Interviewer: The target is an ABM domain-containing protein from Bacillota: MKDDFGGYKMTLTIHVYYKGDGDSAIKFAREMLDSGLVEEIRNQKGNLKYEYFLPIEKEGTILLIDQWINQEALDEHHQSKTMQKILDLRKKYHLQMQVERYIEDDSGMPESDKSFIDTGN

The starting binder is a nanobody: QVQLVETGGGLVQPGGSLRLSCTASGFTSGIRAMTWYRQAPGKQRELVAVIAVREGATNYTDSVRGRFTISRDNTKNMVYLQMNSLKPEDTAVYYCNVNFGSSWGQGTQVTVSS

Predicted starting complex, target first:
């Protein structure tokens, strides 16, 4: 998608916070993994990342980090048969979602930030 | 140790071609995306091309679309940038990157002049 400065944003990252009653979101993420849907999504055109995390300070919540090469790839994912299976699982576990959308900094990580990153011995 | 090594730059006339190569090693997490950036003197570094490692989809900044092709060797942690129809505005140091990460190589200089 072209921004106001005449450039296209090349990649996008979506954070999805899932929450339900008790451990419903955790069970949902486990079933997504065990059913092979995560692997299926990772093999879809333009997927760059699809990974679940447990937020330490938000009990019963699961974070998904979901990254795509462009909006067209994400749109195709949303229209896929895979997405229908995801929607069915969301209904099964009665999940609520909060979503955040990010774009990649086209300049990449600044060299000046390198001094704050510990790479080991 | 994380290492990125770019090769293949050089001096070329407008309309010419070059093929850049990048070898990536030492990554503790899986490689999901490989990219090329470039930086001209006095300019901000810019993302040029990206490839999704598993499926192979690609994307490009508008100024290079149709002229540059990013590709990788499926059996190696190598990425390539085929640059055709080169223009003086493509003059820059070219860098590869993995997973939009913090590690950079030395880069390889591409100079397009008559």
């Amino acid at each position: 998608m072209k921004d106001d400065f005449g450039g296209y944003k090349m990649t996008l990252t979506i954070h999805v916070y899932y929450k339900g009653d008790g451990d419903s979101a955790i069970k949902f993420a486990r079933e997504m993994l065990d059913s092979g849907l995560v692997e299926e999504i990772r093999n879809q055109k333009g997927n760059l990342k699809y990974e679940y995390f447990l937020p330490i300070e938000k009990e019963g919540t699961i974070l998904l980090i979901d990254q795509w090469i462009n909006q067209e790839a994400l749109d195709e994912h949303h229209q896929s048969k895979t997405m229908q299976k995801i929607l069915d699982l969301r209904k099964k576990y009665h999940l609520q979602m909060q979503v955040e959308r990010y774009i990649e900094d086209d300049s990449g990580m600044p060299e000046s930030d390198k001094s704050f990153i510990d790479t080991g011995n | 140790q994380v290492q990125l090594v770019e090769t293949g730059g050089g001096l070329v006339q407008p309309g010419g071609s070059l093929r850049l190569s990048c070898t990536a090693s030492g990554f503790t997490s899986g490689i999901r995306a490989m990219t090329w950036y470039r930086q001209a003197p006095g300019k901000q570094r810019e993302l040029v091309a990206v490839i999704a490692v598993r499926e192979g989809a690609t994307n490009y900044t508008d100024s290079v679309r149709g002229r540059f092709t990013i590709s990788r060797d499926n059996t190696k942690n190598m990425v390539y940038l085929q640059m055709n129809s080169l223009k003086p505005e493509d003059t820059a140091v070219y860098y590869c990157n993995v997973n939009f990460g913090s590690s950079w190589g030395q880069g390889t200089q591409v100079t397009v002049s008559s």

With each chain numbered sequentially, where do they meet?

Designer: Mostly on target loops. The binder's CDR2 lies along target Glu39 to Gly46 and against Met10 and Ile69. Its CDR1 and CDR3 meet Leu48, and its framework holds Asp106 to Met109. All structures and binding changes here are computed predictions, not measurements.

Interviewer: The first candidate changes CDR2: valine 50 to isoleucine, threonine 58 to serine and asparagine 59 to aspartate. Help, hindrance or neither?

Designer: A predicted help, so it becomes the working design. Position 50 keeps target Ile69 and trades Met10 for Leu48. Asp59 gives up backbone hydrogen bonds to Met10 and Ile69 and bonds to Asn70. Position 58 still only grazes Ile69. No single change can take the credit.

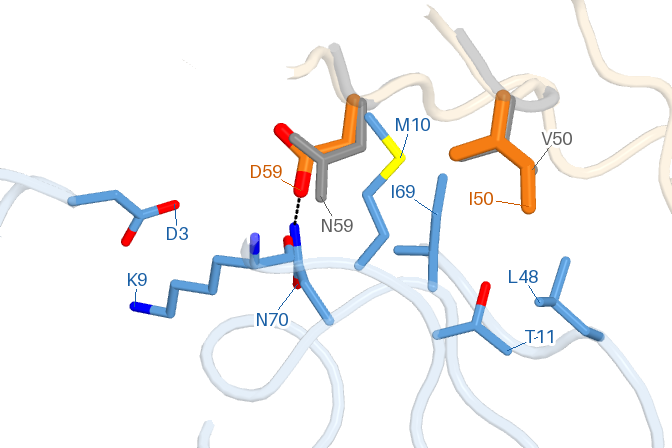
Asparagine 59 to aspartate and valine 50 to isoleucine near Met10, Leu48, Ile69 and Asn70, with old side chains gray, new ones orange and target residues blue. The close-ups each come from a single predicted structure, whose polar contacts are dashed; some don't hold up in repeat predictions, and the text doesn't count them.

Interviewer: Is glutamate 55 to tryptophan in CDR2, with phenylalanine 100 to glycine and serine 102 to aspartate in CDR3, an improvement?

Designer: No, a large predicted regression, with no reliable pose. Glu55 lies against target Asn43 to Lys45, Phe100 against Thr11, Gln67 and Glu104, and Ser102 against Met109 and Ile117. Any of these could be the vulnerable spot.

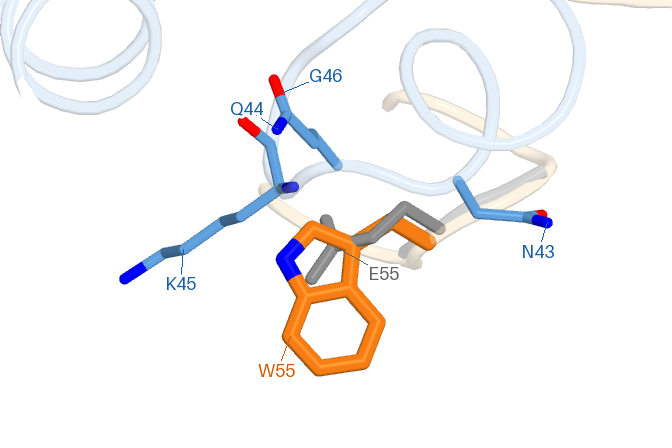
Glutamate 55 to tryptophan beside target Asn43 to Gly46.

Interviewer: A colleague wonders whether alanine 33 to tryptophan, in CDR1, binds better or worse. Your opinion?

Designer: Far worse in the prediction, and the complex is uncertain. Ala33 just brushes target Leu48, and I suspect there is no room for a bulky ring.

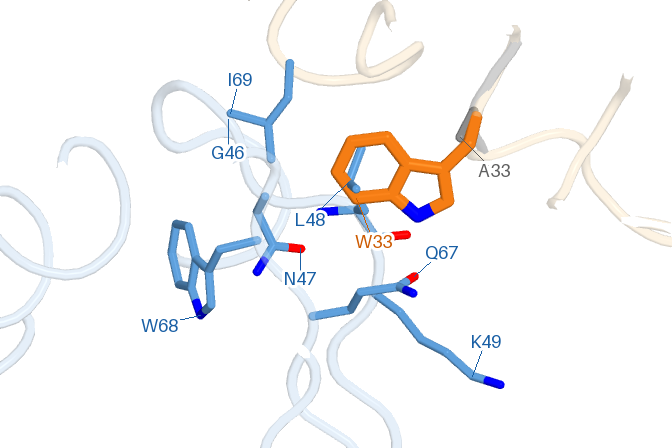
Alanine 33 to tryptophan, overlaid on the earlier pose near target Leu48, Gln67 and Ile69.

Interviewer: If the working design acquires serine 102 to isoleucine, which way does binding move?

Designer: Upward in the model, and we keep it. Ile102 retains the serine's contacts with target Met109 and Ile117 and adds Thr119. A branched hydrocarbon probably covers those greasy side chains better than a small hydroxyl does.

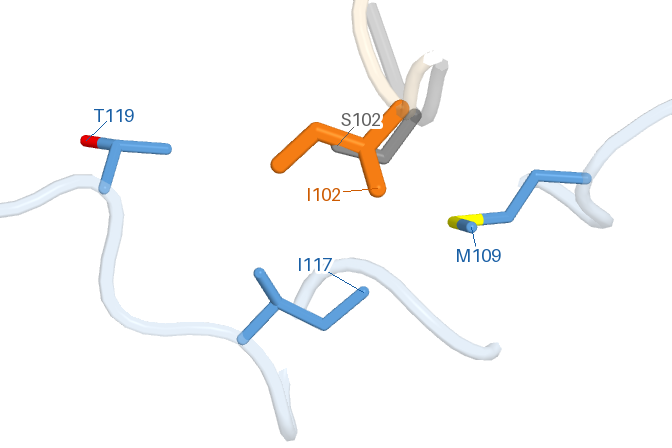
Serine 102 to isoleucine beside target Met109, Ile117 and Thr119.

Interviewer: Your verdict on isoleucine 51 to threonine with glutamate 55 to glutamine, both in CDR2?

Designer: A predicted help, and both carry forward. Glu55 rests on target Gln44 and Lys45. Gln55 also meets Asn43 and hydrogen-bonds to the backbone of Arg42, Gln44, Gly46 and Asn47. An amide can donate hydrogen bonds where a carboxylate cannot, which may explain the gain. Position 51 has no steady target contact either way, but its contribution isn't separated.

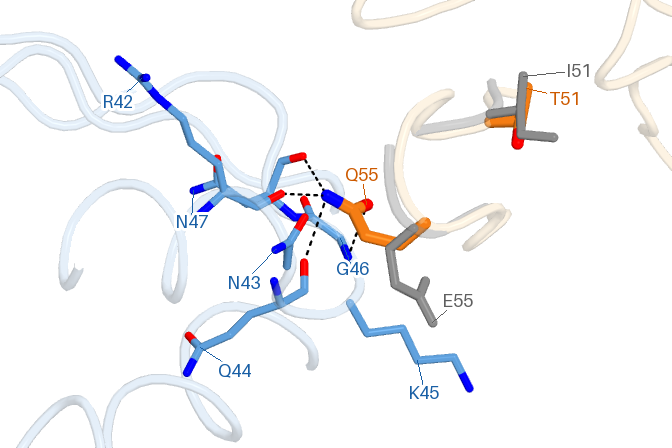
Glutamate 55 to glutamine and isoleucine 51 to threonine, with target Arg42 to Asn47.

Interviewer: Do isoleucine 50 to asparagine, glutamine 55 to proline and phenylalanine 100 to tryptophan together improve things?

Designer: No, predicted binding falls sharply, without a trustworthy pose. The candidate puts a polar group by target Ile69, removes the amide at 55 and enlarges the ring by Leu48. I can't apportion the blame.

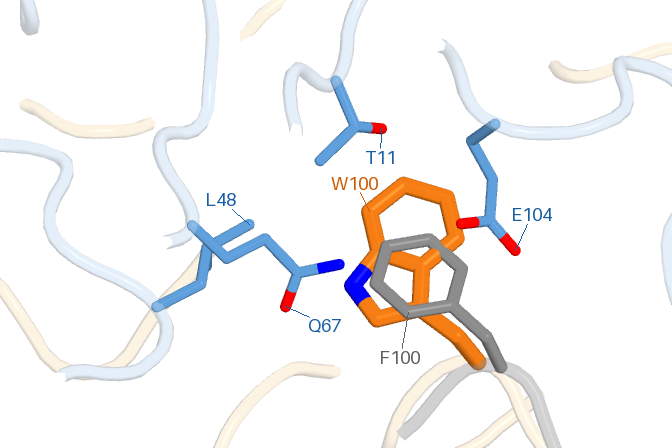
Phenylalanine 100 to tryptophan, overlaid on the earlier pose near target Thr11, Leu48 and Glu104.

Interviewer: Would you tell my colleague that arginine 54 to serine, in CDR2, binds more strongly or more poorly?

Designer: More poorly, as modelled. Arg54 forms a salt bridge with target Glu39, leans on Arg42 and hydrogen-bonds to Asn43. Serine manages only a bond to Arg42's backbone, and the binder's Gln55 loses some backbone bonds while gaining one to Asn43. The arginine's reach and charge both seem useful.

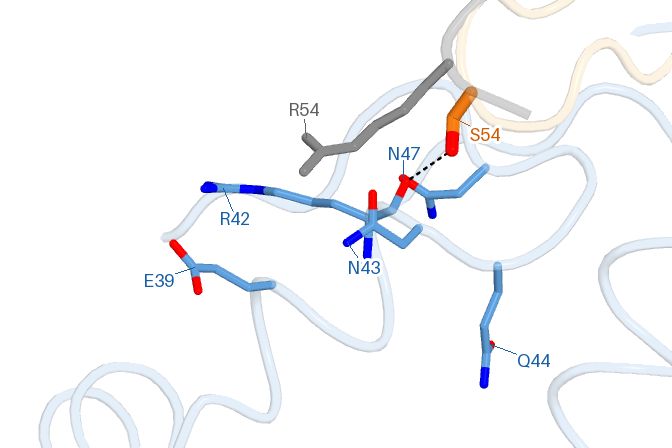
Arginine 54 to serine near target Glu39, Arg42 and Asn43.

Interviewer: Suppose we make phenylalanine 100 to asparagine. Which direction?

Designer: Downward, the model predicts. The ring sits against target Thr11, Leu48 and Glu104, whereas asparagine only skims Glu104, Gly108 and Met109. A smaller, polar side chain apparently leaves that surface uncovered.

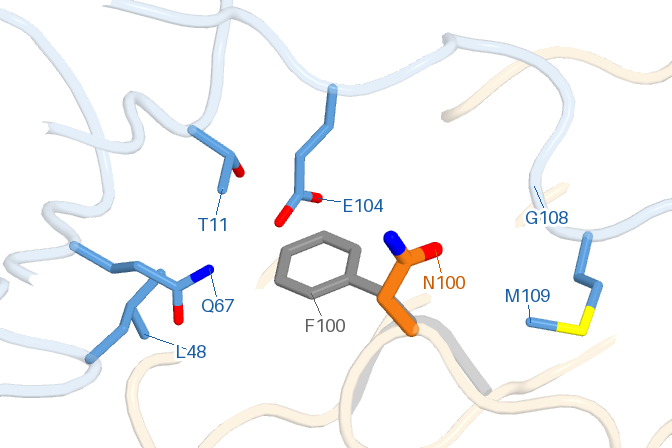
Phenylalanine 100 to asparagine near target Thr11, Leu48, Glu104 and Met109.

Interviewer: Aspartate 59 to alanine: help, hindrance or neither?

Designer: A predicted hindrance. In the working design, Asp59 hydrogen-bonds to target Tyr8 and Asn70 and contacts Met10 and Ile69. Alanine keeps only Ile69, suggesting that the carboxylate's bonds matter.

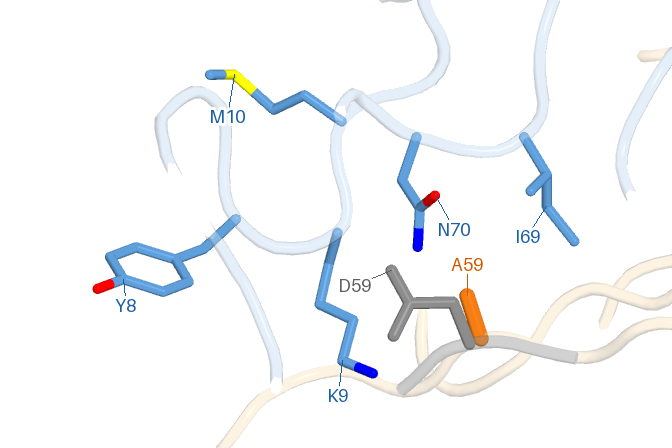
Aspartate 59 to alanine near target Tyr8, Met10, Ile69 and Asn70.

Interviewer: Is arginine 32 to threonine in CDR1, with glutamine 55 to lysine and aspartate 59 to phenylalanine, an improvement?

Designer: No, a large predicted regression, with no dependable placement. Arg32 hydrogen-bonds to target Leu48's backbone, despite sitting near the like-charged Lys49. Replacing it along with Gln55 and Asp59 disturbs several polar anchors at once, so the cause is unresolved.

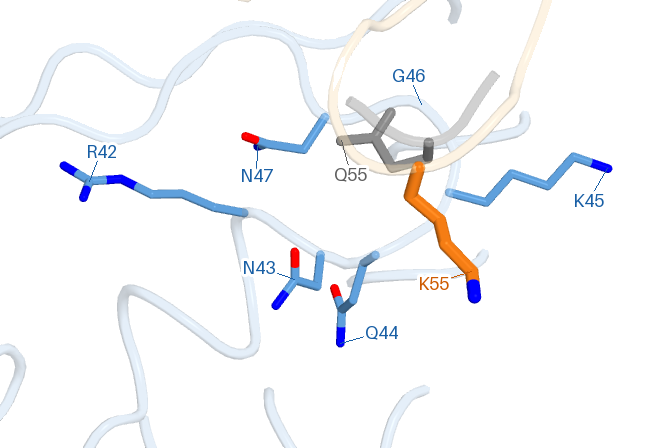
Glutamine 55 to lysine beside target Arg42 to Asn47.

Interviewer: My colleague asks how aspartate 59 to serine, with glycine 101 to tyrosine in CDR3, compares with the working design.

Designer: It is predicted to bind far more poorly. Ser59 keeps only target Ile69, and position 101 goes from grazing Met109 to grazing Thr119. The binder's Phe100 also loses Thr11 and Leu48, and its Leu47 loses Met10. Tyrosine might distort CDR3, but it isn't tried alone.

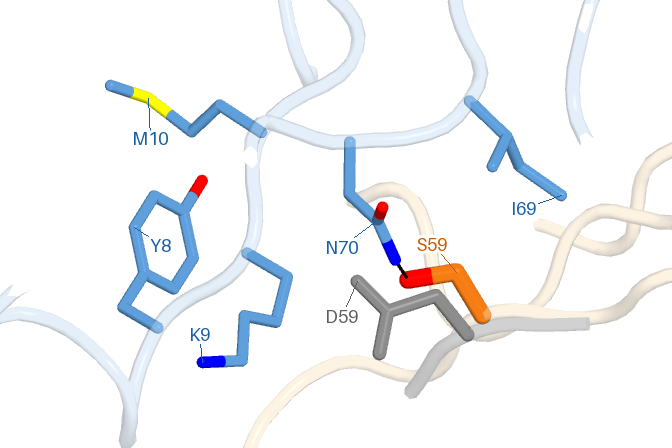
Aspartate 59 to serine near target Tyr8, Ile69 and Asn70.

Interviewer: Where would serine 58 to alanine, aspartate 59 to tyrosine and phenylalanine 100 to glutamate move binding?

Designer: Steeply downward in the prediction, with the pose in doubt. Ser58 hardly touches the target, but the other changes remove the carboxylate by target Tyr8 and Asn70 and put an acid near Glu104. Either could hurt.

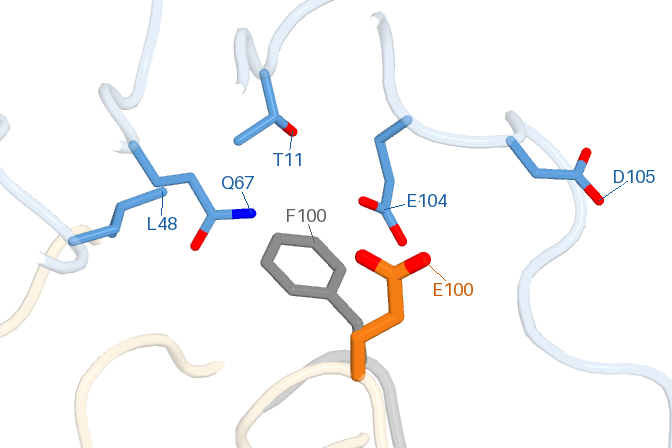
Phenylalanine 100 to glutamate, overlaid on the earlier pose near target Leu48, Glu104 and Asp105.

Interviewer: Your verdict on alanine 57 to glutamine, in CDR2?

Designer: A predicted hindrance. Alanine touches target Lys45, and glutamine adds Gly46 and Ile69. The extra contacts don't explain the loss.

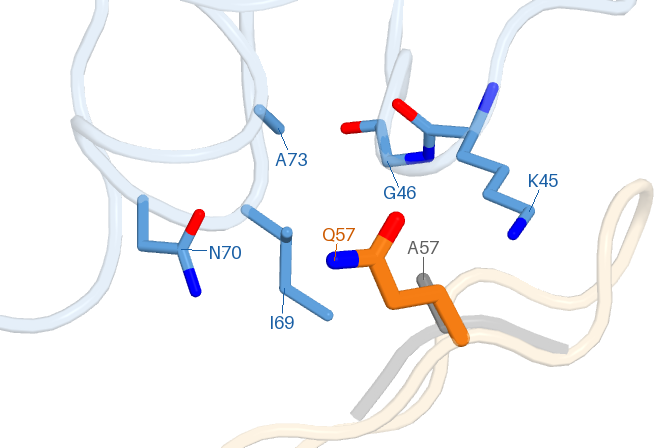
Alanine 57 to glutamine near target Lys45, Gly46 and Ile69.

Interviewer: Is going back, isoleucine 50 to valine with isoleucine 102 to serine, an improvement?

Designer: No, a predicted regression. Either residue at 50 meets target Ile69. Ile102 by now lies against Met109, Asp113, Lys114 and Ile117, while serine keeps just Met109. That fits the earlier gain from Ile102 alone, though valine may contribute.

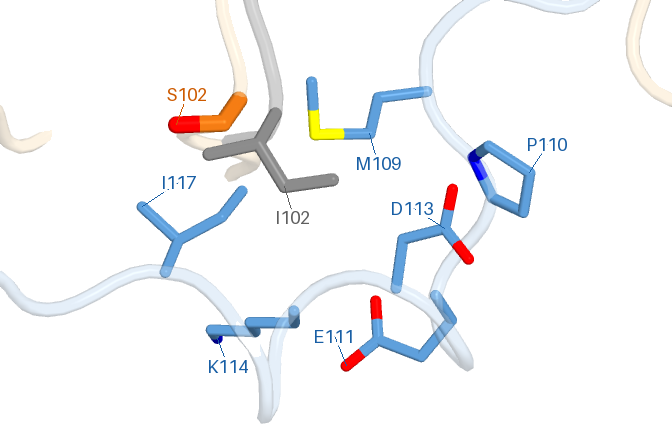
Isoleucine 102 to serine near target Met109, Asp113, Lys114 and Ile117.

Interviewer: And what do I tell my colleague about arginine 54 to proline: stronger or weaker?

Designer: Weaker, as computed. Proline makes no steady target contact, so the Glu39 salt bridge goes, as it does with serine. The binder's Gln55 loses its bond to target Gly46, and its Arg32 shifts from Leu48's backbone to those of Arg42 and Asn47.

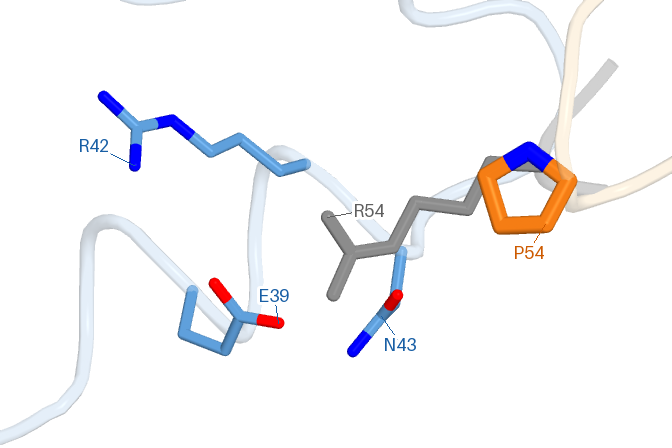
Arginine 54 to proline near target Glu39, Arg42 and Asn43.

Interviewer: If the working design acquires arginine 54 to alanine, glutamine 55 to leucine and phenylalanine 100 to tyrosine, which direction?

Designer: Far downward, the model predicts, with no credible pose. Alanine cannot bridge to target Glu39, leucine lacks the amide that bonds to the target backbone, and tyrosine adds a hydroxyl to the ring by Leu48. Their effects can't be disentangled.

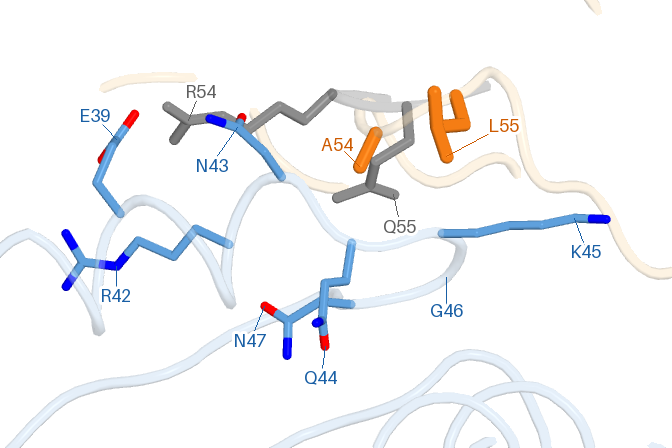
Glutamine 55 to leucine and arginine 54 to alanine beside target Glu39 and Arg42 to Asn47.

Interviewer: Which design comes out best?

Designer: The one carrying Ile50, Thr51, Gln55, Ser58, Asp59 and Ile102. It has a confident modelled interface and is predicted to bind far better than the start: QVQLVETGGGLVQPGGSLRLSCTASGFTSGIRAMTWYRQAPGKQRELVAITAVRQGASDYTDSVRGRFTISRDNTKNMVYLQMNSLKPEDTAVYYCNVNFGISWGQGTQVTVSS

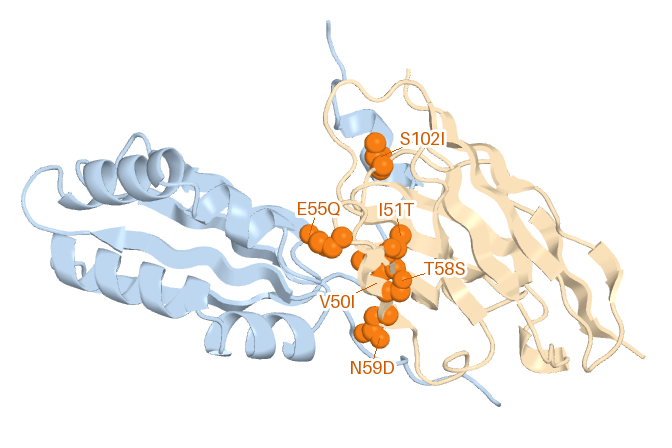
The final complex, with the target pale blue, the binder pale orange and side chains that differ from the start as orange spheres.

Interviewer: So what does this target want from a binder?

Designer: The predictions favor polar partners in CDR2: arginine at 54 for target Glu39, aspartate at 59 for Tyr8 and Asn70, and probably glutamine at 55 for the backbone from Arg42 to Asn47. In CDR3 they favor hydrophobic cover: phenylalanine at 100 over target Thr11 and Leu48, and isoleucine at 102 against Met109 and Ile117.

The binder's Arg32 and Ile50 also contact the target, as do framework Tyr37, Gln44, Arg45, Leu47 and Trp104, mainly along target Asp106 to Glu111, though none is changed alone. The predictions argue against tryptophan at 33, glutamine at 57, and shortening the side chains at 54, 59 or 100.